An isoleucine lies on a strand of this target, in a short stretch bracketed by two aspartates. Together with greasy side chains from nearby helices, it forms an oily patch with a charged rim. The target is a barstar (barnase inhibitor) domain-containing protein from Actinomycetes, possibly just one domain of it, and the binder was a 63-residue miniprotein. All structures here were computed, and their effects on binding are estimates that no experiment has tested.

Target sequence: MGCDIHGRVECRSGHGARDYDEDDWDCAIDLELLYHGRNYASFGCLFGVRNGWDCPPLAAGRGLPEDASTPTRRAFDDPDWHSPSWIGWDELQRADWDVKASGEDPPTRREVVLEDERWAPVWEVMRTLAGLYGDDHVRLVVWFDN

Starting binder: MSAKEEAQAYIDEVEKNGNDVDFFEFQKILRKYGISVEELIEFIKEMAEYRIRKAAEKAAEKQ

The two are predicted to dock like this:
């Protein structure tokens, strides 16, 4: 039985001025339009799901963000879905991509995640949004289904 | 009619009415026509720029 990733890319306006209402997080795009794979090693290295290589995850088990957008909260609505988490673009930028997974001749986190072309549209969208909103105002929210 | 034309018409209508962009409705347009990832990124950027402008306008109204 396979494991599928679901989620949303979220963004928030980068107003620094106190004259603004603080904008809520917005749901920018459904992950379904960007990622169509089942790279289990990446699910493990990012979120600790299907972590067969025992790679230290960057963002395991965080749940949905407390301030998740309404569309994102409503999208996570099936009792059989599991392991909600999230990771900021700022966290991805500062991550240690040279960490090695476990085992004999293991891959690095870089090889599993950043070199997987199936993830590239996700990173490009997040990078584009971060250029507009700021690195700490873009995040990927995920959950999983078997 | 093309996905680009329909997507642009949706964006124009949102701007005309001052409404928030509904990403779910926009995604339905994109799926209908099989738009490329490059075009998707361009539309996301345009929508994000629109939202940034609207946020700045809302903040200015409070002054």
């Amino acid at each position: 039985m396979g494991c599928d990733i679901h989620g949303r890319v979220e963004c928030r306006s980068g107003h620094g001025a106190r004259d603004y209402d603080e904008d809520d997080w917005d749901c920018a795009i459904d992950l379904e339009l960007l990622y169509h794979g089942r790279n289990y090693a990446s699910f493990g290295c990012l979120f600790g799901v299907r972590n067969g290589w025992d790679c230290p995850p960057l963002a395991a088990g965080r749940g949905l963000p407390e301030d998740a957008s309404t569309p994102t909260r409503r999208a996570f609505d099936d009792p059989d879905w599991h392991s909600p988490s999230w990771i900021g673009w700022d966290e991805l930028q500062r991550a240690d991509w040279d960490v090695k997974a476990s085992g004999e001749d293991p891959p690095t986190r870089r090889e599993v995640v950043l070199e997987d072309e199936r993830w590239a549209p996700v990173w490009e969208v997040m990078r584009t949004l971060a250029g507009l909103y700021g690195d700490d105002h873009v995040r990927l929210v995920v959950w999983f289904d078997n | 009619m093309s996905a680009k034309e329909e997507a642009q018409a949706y964006i124009d209508e949102v701007e005309k009415n001052g409404n928030d962009v509904d990403f779910f409705e926009f995604q339905k347009i994109l799926r209908k026509y099989g738009i490329s990832v490059e075009e998707l990124i361009e539309f996301i950027k345009e929508m994000a720029e629109y939202r940034i402008r609207k946020a700045a306008e809302k903040a200015a109204e409070k002054q």

The binder's second helix lay along the target's strand, around that isoleucine, Ile29. Its third helix reached both Ile29 and the target helix running from Pro121 to Tyr133. Each variant was built on the current lead, initially the starting binder, and compared with it.

## Variant 1: Met47 and Ile52

The binder's third helix received glutamate in place of Met47, which had no steady target contact, and leucine in place of Ile52, which rested against the target's Leu132 and Tyr133. Predicted binding went up, and this variant became the current lead.

Leu52 kept both partners and added the target's Ser13, while Glu47 made no lasting contact. Elsewhere, two hydrogen bonds to the target's backbone appeared and two salt bridges disappeared. Leucine may fit this spot better, but the edits were not tested separately.

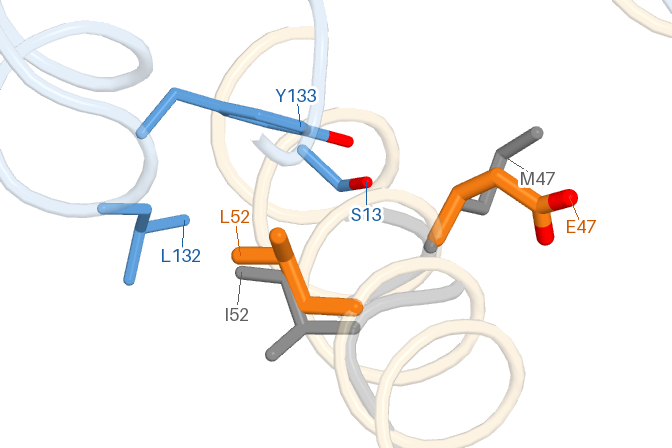
Leucine for Ile52 and glutamate for Met47, with target Ser13, Leu132 and Tyr133; old side chains are gray, new ones orange and target residues blue. Here and below, any dashes link polar atoms that lie close in one sampled model; the description keeps to bonds found in a majority of the models.

## Variant 2: Ile41 and Leu52

Alanine went in place of the binder's Ile41, which touched the target's Glu124 and Val125, and methionine in place of Leu52, beside target Ser13, Leu132 and Tyr133. The pair seemed to diminish predicted affinity sharply.

No reliable binding pose emerged. Alanine offers less surface and methionine is floppier, so either could have loosened the third helix's hold.

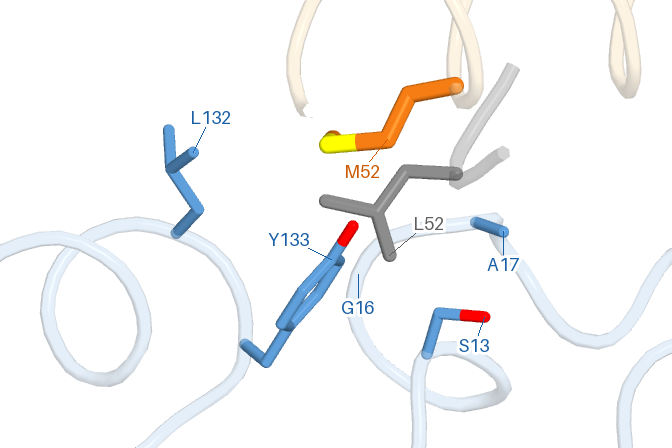
Methionine in place of Leu52, near target Ser13, Leu132 and Tyr133.

## Variant 3: Phe24 and Lys58

This variant had tyrosine in place of Phe24, which touched the target's Cys27, Ile29 and Pro71, and arginine in place of Lys58, which lay against target Arg18 and paired with Asp19. Its computed affinity was maintained, and the lead stayed.

Tyr24 retained only Cys27, and Arg58 only Arg18. The lost contacts were apparently of little value.

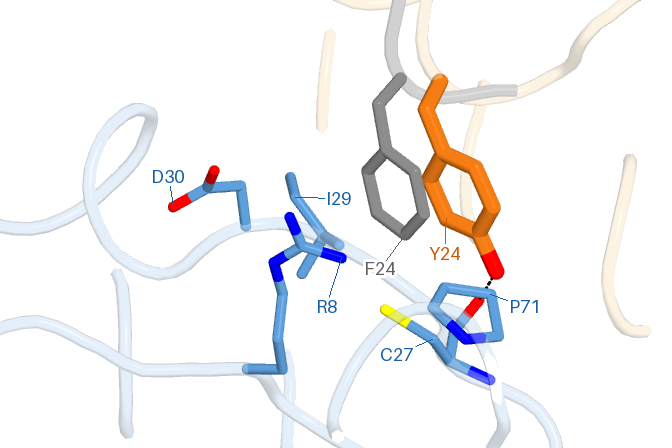
Tyrosine in place of Phe24, near target Cys27, Ile29 and Pro71.

## Variant 4: Ile44 and Glu49

Next came tryptophan in place of Ile44, which nestled among the target's Ile29, Val125 and Leu129, and isoleucine in place of Glu49, which leaned on target Leu132. This variant lost a great deal of predicted affinity.

It could not be placed on the target with confidence. Tryptophan may be too bulky for the space between strand and helix, though the edit at 49 could share the blame.

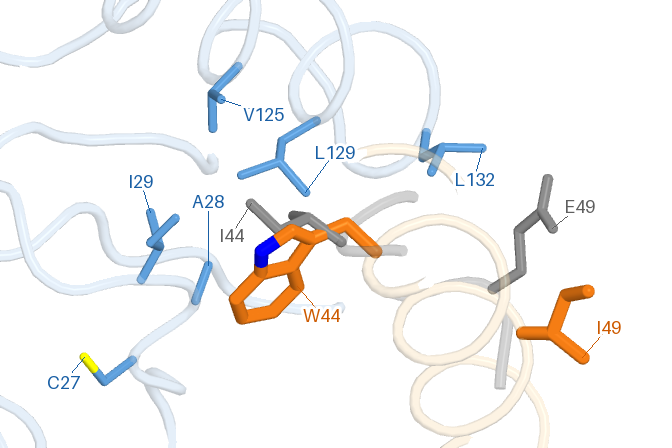
Tryptophan for Ile44 and isoleucine for Glu49, laid onto the earlier pose near target Ile29, Val125, Leu129 and Leu132.

## Variant 5: Glu15 and Phe24

The edits were lysine in place of Glu15, on the first helix with no steady target contact, and glutamate in place of Phe24, next to target Cys27, Ile29 and Pro71. With these in place, the binder was predicted to outbind the current lead, and it took over.

Glu24 only grazed the target's Arg8 and Pro71, and Lys15 stayed off the interface. The binder's Arg31 regained a salt bridge to target Asp30. An acid near Arg8 makes electrostatic sense, although the charge reversal at 15 may also have contributed.

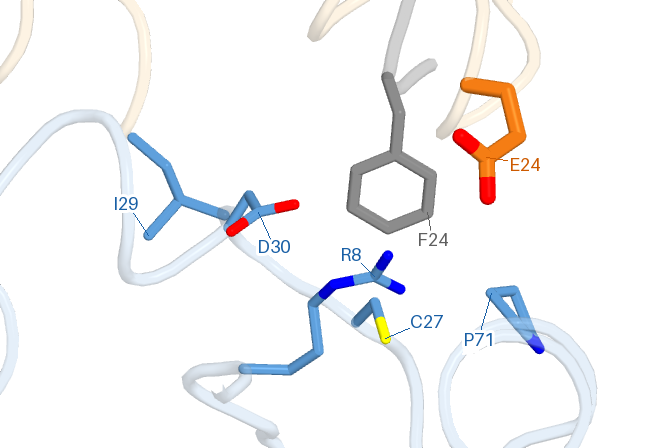
Glutamate in place of Phe24, near target Arg8, Cys27 and Pro71.

## Variant 6: Arg31 and Val37

Lysine went in place of Arg31, which formed salt bridges with the target's Asp30 and Glu32, and isoleucine in place of Val37, which sat on target Pro121. Modelled binding stayed put, as did the lead.

Lys31 kept both bridges and also rested on target Glu32 and Leu33, while Ile37 still covered Pro121. Both edits preserved the original chemistry, which probably explains the tie.

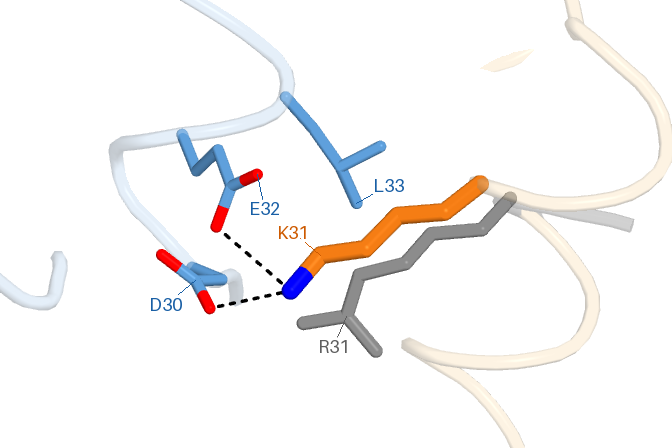
Lysine in place of Arg31, near target Asp30, Glu32 and Leu33.

## Variant 7: Val21 and Ile44

This one carried alanine in place of Val21, a loop residue without steady target contact, and glycine in place of Ile44, the partner of target Ile29, Val125 and Leu129. The edits seemed to cut expected affinity severely.

No convincing pose remained. Glycine is the likelier culprit, since it would empty a greasy pocket and destabilize the helix, but it was not tried alone.

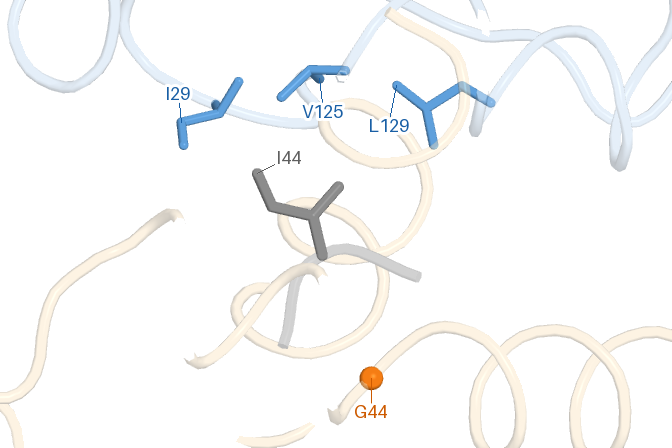
Glycine in place of Ile44, laid onto the earlier pose near target Ile29, Val125 and Leu129.

## Variant 8: Phe23 and Leu30

The second helix took histidine in place of Phe23, which touched the target's Arg8, Cys27, Ala28, Ile29 and Pro71, and alanine in place of Leu30, which met target Leu33. The variant's predicted affinity decreased steeply.

Its position on the target was uncertain. One edit made a ring more polar and the other shortened a side chain, so both plausibly weakened hydrophobic packing.

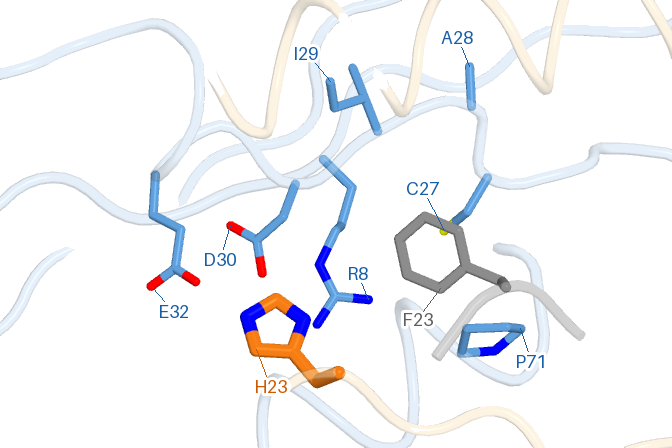
Histidine in place of Phe23, laid onto the earlier pose near target Arg8, Cys27, Ile29 and Pro71.

## Variant 9: Ile44 and Leu52

Alanine was put in place of both Ile44, amid target Ile29, Val125 and Leu129, and Leu52, against target Ser13, Leu132 and Tyr133. The binder lost much of its computed affinity.

There was no trustworthy pose. Alanine suits helices, so missing hydrophobic bulk is a likelier cause than a broken helix, though the cost of each edit is unknown.

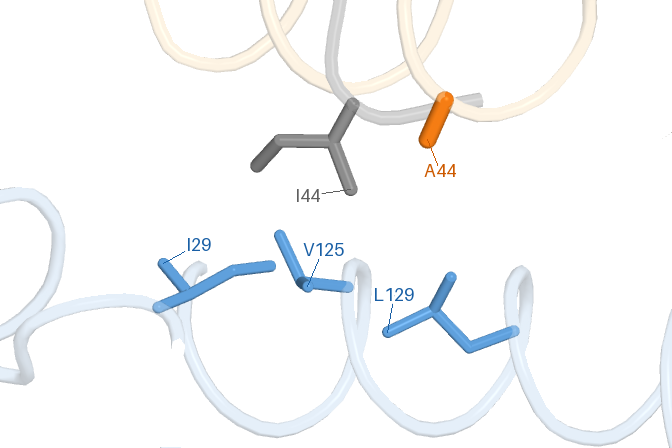
Alanine in place of Ile44, near target Ile29, Val125 and Leu129.

## Variant 10: Ile41

The sole edit was valine in place of Ile41, which in this lead touched the target's Glu124. With valine there, the binder appeared to underperform the current lead in predicted binding.

Val41 touched both Glu124 and Thr128 on the target, so the contacts don't explain the drop. Isoleucine's extra carbon may simply fill the space better.

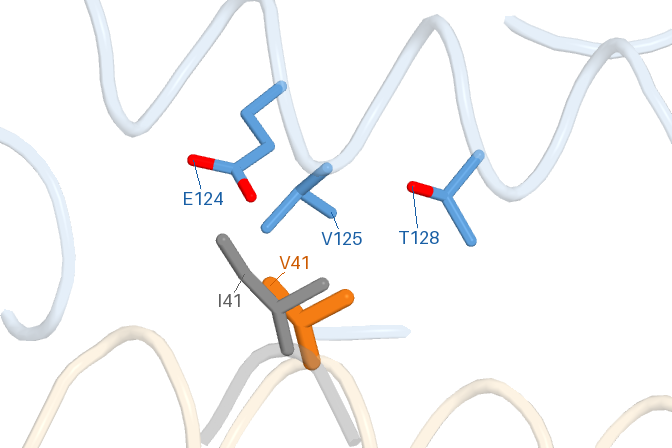
Valine in place of Ile41, near target Glu124, Val125 and Thr128.

## Variant 11: Phe23

Lysine went in place of Phe23, the ring spread across target Arg8, Cys27, Ala28, Ile29 and Pro71. Predicted binding went down.

Lys23 formed a salt bridge with the target's Asp26 and a hydrogen bond to the backbone of Cys27, but gave up the ring's packing. The new polar links evidently did not make up for that broad nonpolar contact.

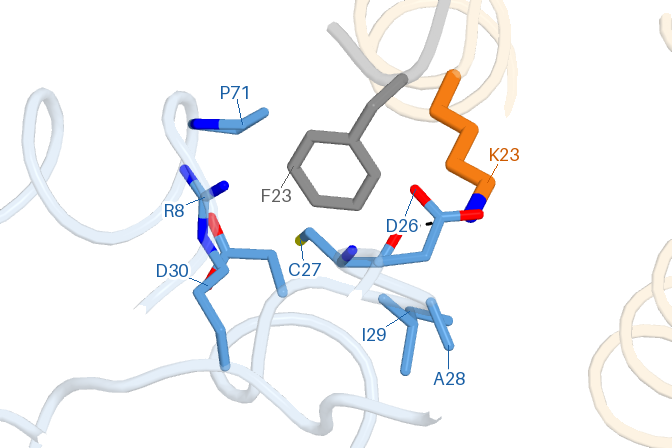
Lysine in place of Phe23, near target Asp26, Cys27 and Ile29.

## Variant 12: Lys45

Here the binder had leucine in place of Lys45, which lay against the target's Thr128. The edit seemed to diminish modelled affinity greatly.

Leu45 kept Thr128 and added target Leu132, so the contacts give no reason for so large a loss. Perhaps lysine's charge helps near a mostly acidic target, or supports the binder's own helix.

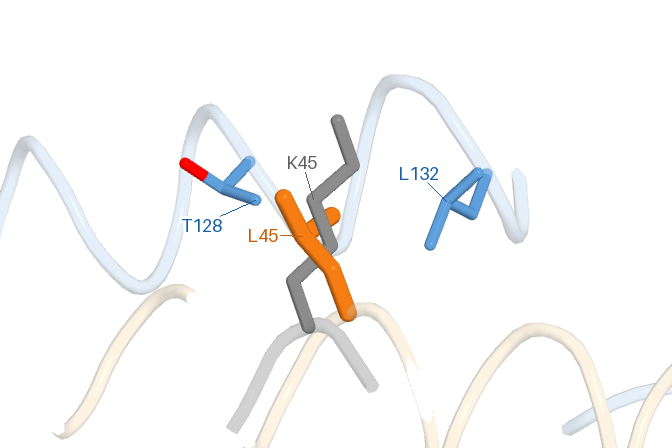
Leucine in place of Lys45, near target Thr128 and Leu132.

## Variant 13: Val37

Serine was tried in place of Val37, which rested on the target's Pro121. The variant's expected affinity decreased.

Ser37 still reached Pro121, and the binder's Leu40 picked up target Leu34. A small polar group probably covers proline's nonpolar ring less well than valine or isoleucine does.

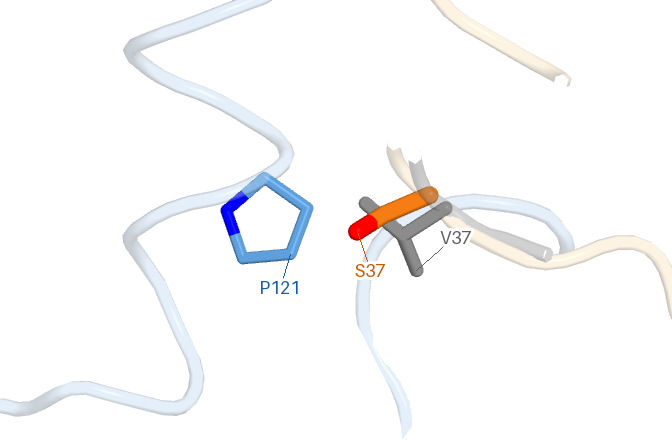
Serine in place of Val37, near target Pro121.

## Variant 14: Arg31

This variant carried threonine in place of Arg31, the salt-bridge partner of target Asp30 and Glu32. It lost affinity in the prediction.

Thr31 merely brushed target Leu33. Both bridges went, as did one between the binder's Lys58 and target Asp19. Threonine also sits poorly in helices, and this variant alone could not separate that cost from the loss of charge.

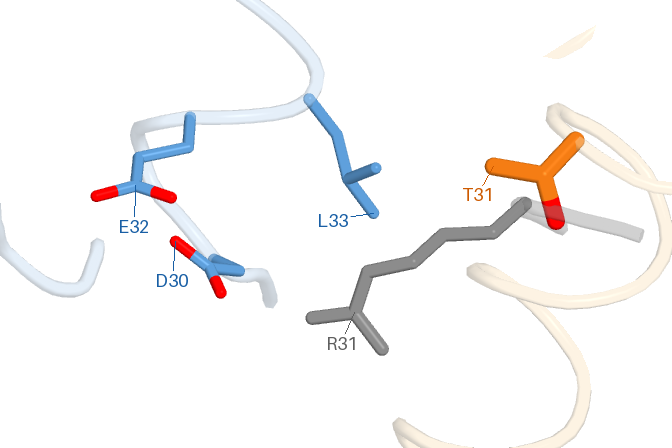
Threonine in place of Arg31, near target Asp30, Glu32 and Leu33.

## Variant 15: Phe23 and Ala48

Leucine went in place of Phe23, on the target's strand and Pro71, and in place of Ala48, against target Tyr133. With both in place, the binder's predicted binding fell far short of the current lead's.

No dependable pose was found. Leucine may be too small to stand in for the ring at 23, too large for the gap at 48, or both.

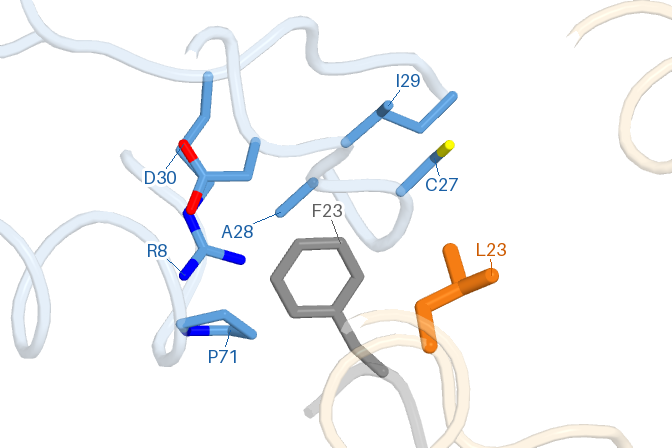
Leucine in place of Phe23, near target Arg8, Cys27, Ile29 and Pro71.

## Variant 16: Gly34

The edit was proline in place of Gly34, in the loop between the binder's second and third helices, with no steady target contact. Computed binding went up by a wide margin, making this the current lead.

Pro34 did not engage the target either, and the binder's Gln27 lost its contact with target Ile29, so the interface doesn't account for the gain. Proline may stiffen the loop and hold the two binding helices in a useful arrangement.

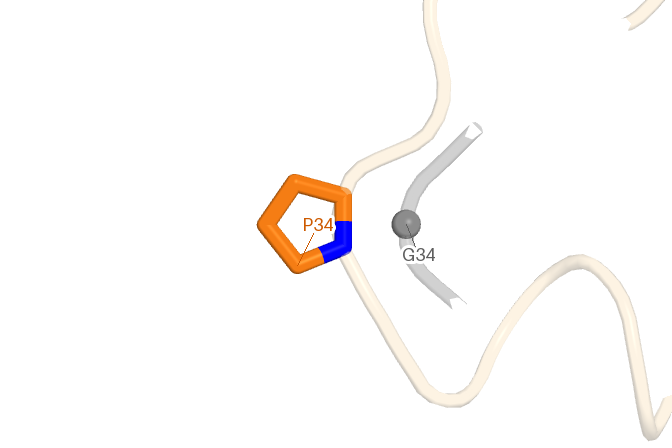
Proline in place of Gly34, with no target residue close enough to draw.

## Variant 17: Val14

The first helix received alanine in place of Val14, which had no steady target contact. This seemed to reduce predicted affinity.

Ala14 was likewise away from the target, yet the binder's Leu40 lost touch with target Leu33. Valine may help pack the binder's core and so position the other helices.

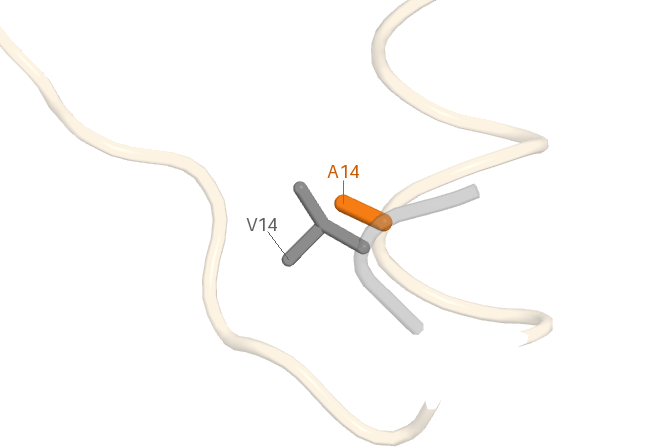
Alanine in place of Val14, with no target residue close enough to draw.

## Variant 18: Glu24 and Ile44

Tryptophan went in place of Glu24, which by now formed a salt bridge with the target's Arg8, and leucine in place of Ile44, among target Ile29, Val125 and Leu129. The variant's modelled affinity decreased.

Trp24 found no steady partner, and Leu44 kept Ile29 and Val125 but missed Leu129. Either loss could be responsible, and new contacts from binder Ile41 and Lys45 apparently did not compensate.

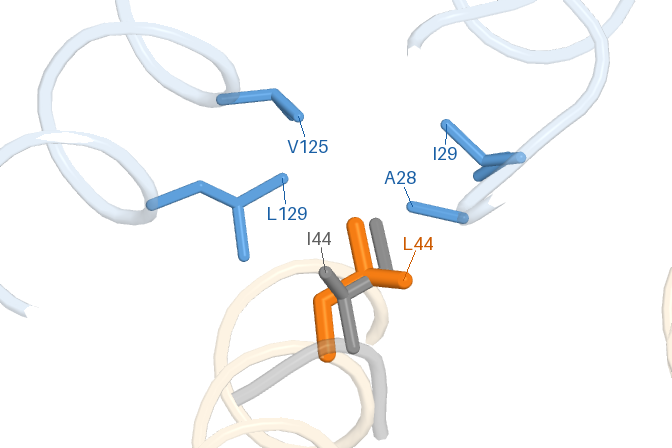
Leucine in place of Ile44, near target Ile29, Val125 and Leu129.

## Variant 19: Arg31

Alanine was put in place of Arg31, still paired with the target's Asp30 and Glu32. The binder kept its predicted affinity, and the lead was unchanged.

Ala31 made only a glancing contact with target Leu33, so the salt bridges appear dispensable. Threonine's earlier penalty may therefore have come from its branched, helix-unfriendly shape, although it was tested on a different lead.

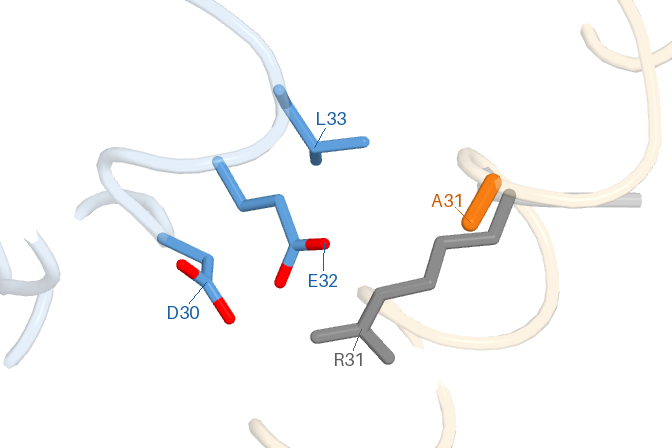
Alanine in place of Arg31, near target Asp30, Glu32 and Leu33.

## What this target wants

The best design was variant 16, with a confidently modelled interface and far better predicted binding than the start. It carried Lys15, Glu24, Pro34, Glu47 and Leu52.

Final binder: MSAKEEAQAYIDEVKKNGNDVDFEEFQKILRKYPISVEELIEFIKEEAEYRLRKAAEKAAEKQ

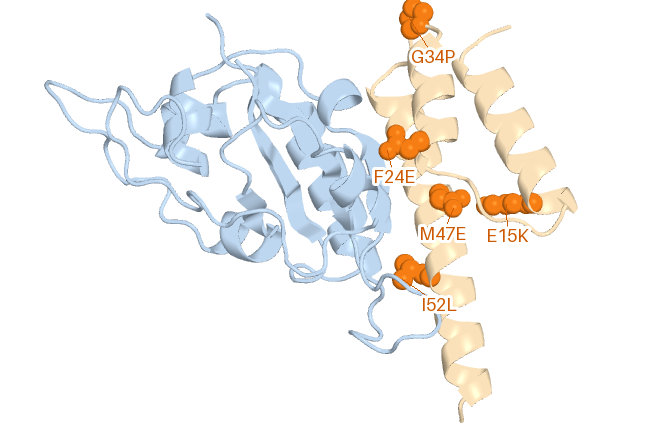
The final complex, with the target pale blue, the binder pale orange and side chains that differ from the start as orange spheres.

The predictions favor a closely fitted hydrophobic center. That means phenylalanine at binder position 23, over the target's strand and Pro71, and isoleucine at 44, among target Ile29, Val125 and Leu129. Every variant altering 44 fared worse, though each carried a second edit. Along the target's helix, they favor valine or isoleucine at binder position 37 and isoleucine at 41, with support from paired edits for alanine at 48 and leucine at 52.

At the rim, they favor keeping the binder's Lys45 and, more tentatively, glutamate at 24 near target Arg8. Position 31 tolerated arginine, lysine or alanine, but threonine was costly. Away from the target, they favor proline at 34 and valine at 14.

The changes to avoid, by these predictions, are shrinking the hydrophobic side chains, making them polar or crowding in bulkier ones. Nor is an extra contact enough reason for an edit, since several variants gained one and still lost predicted affinity.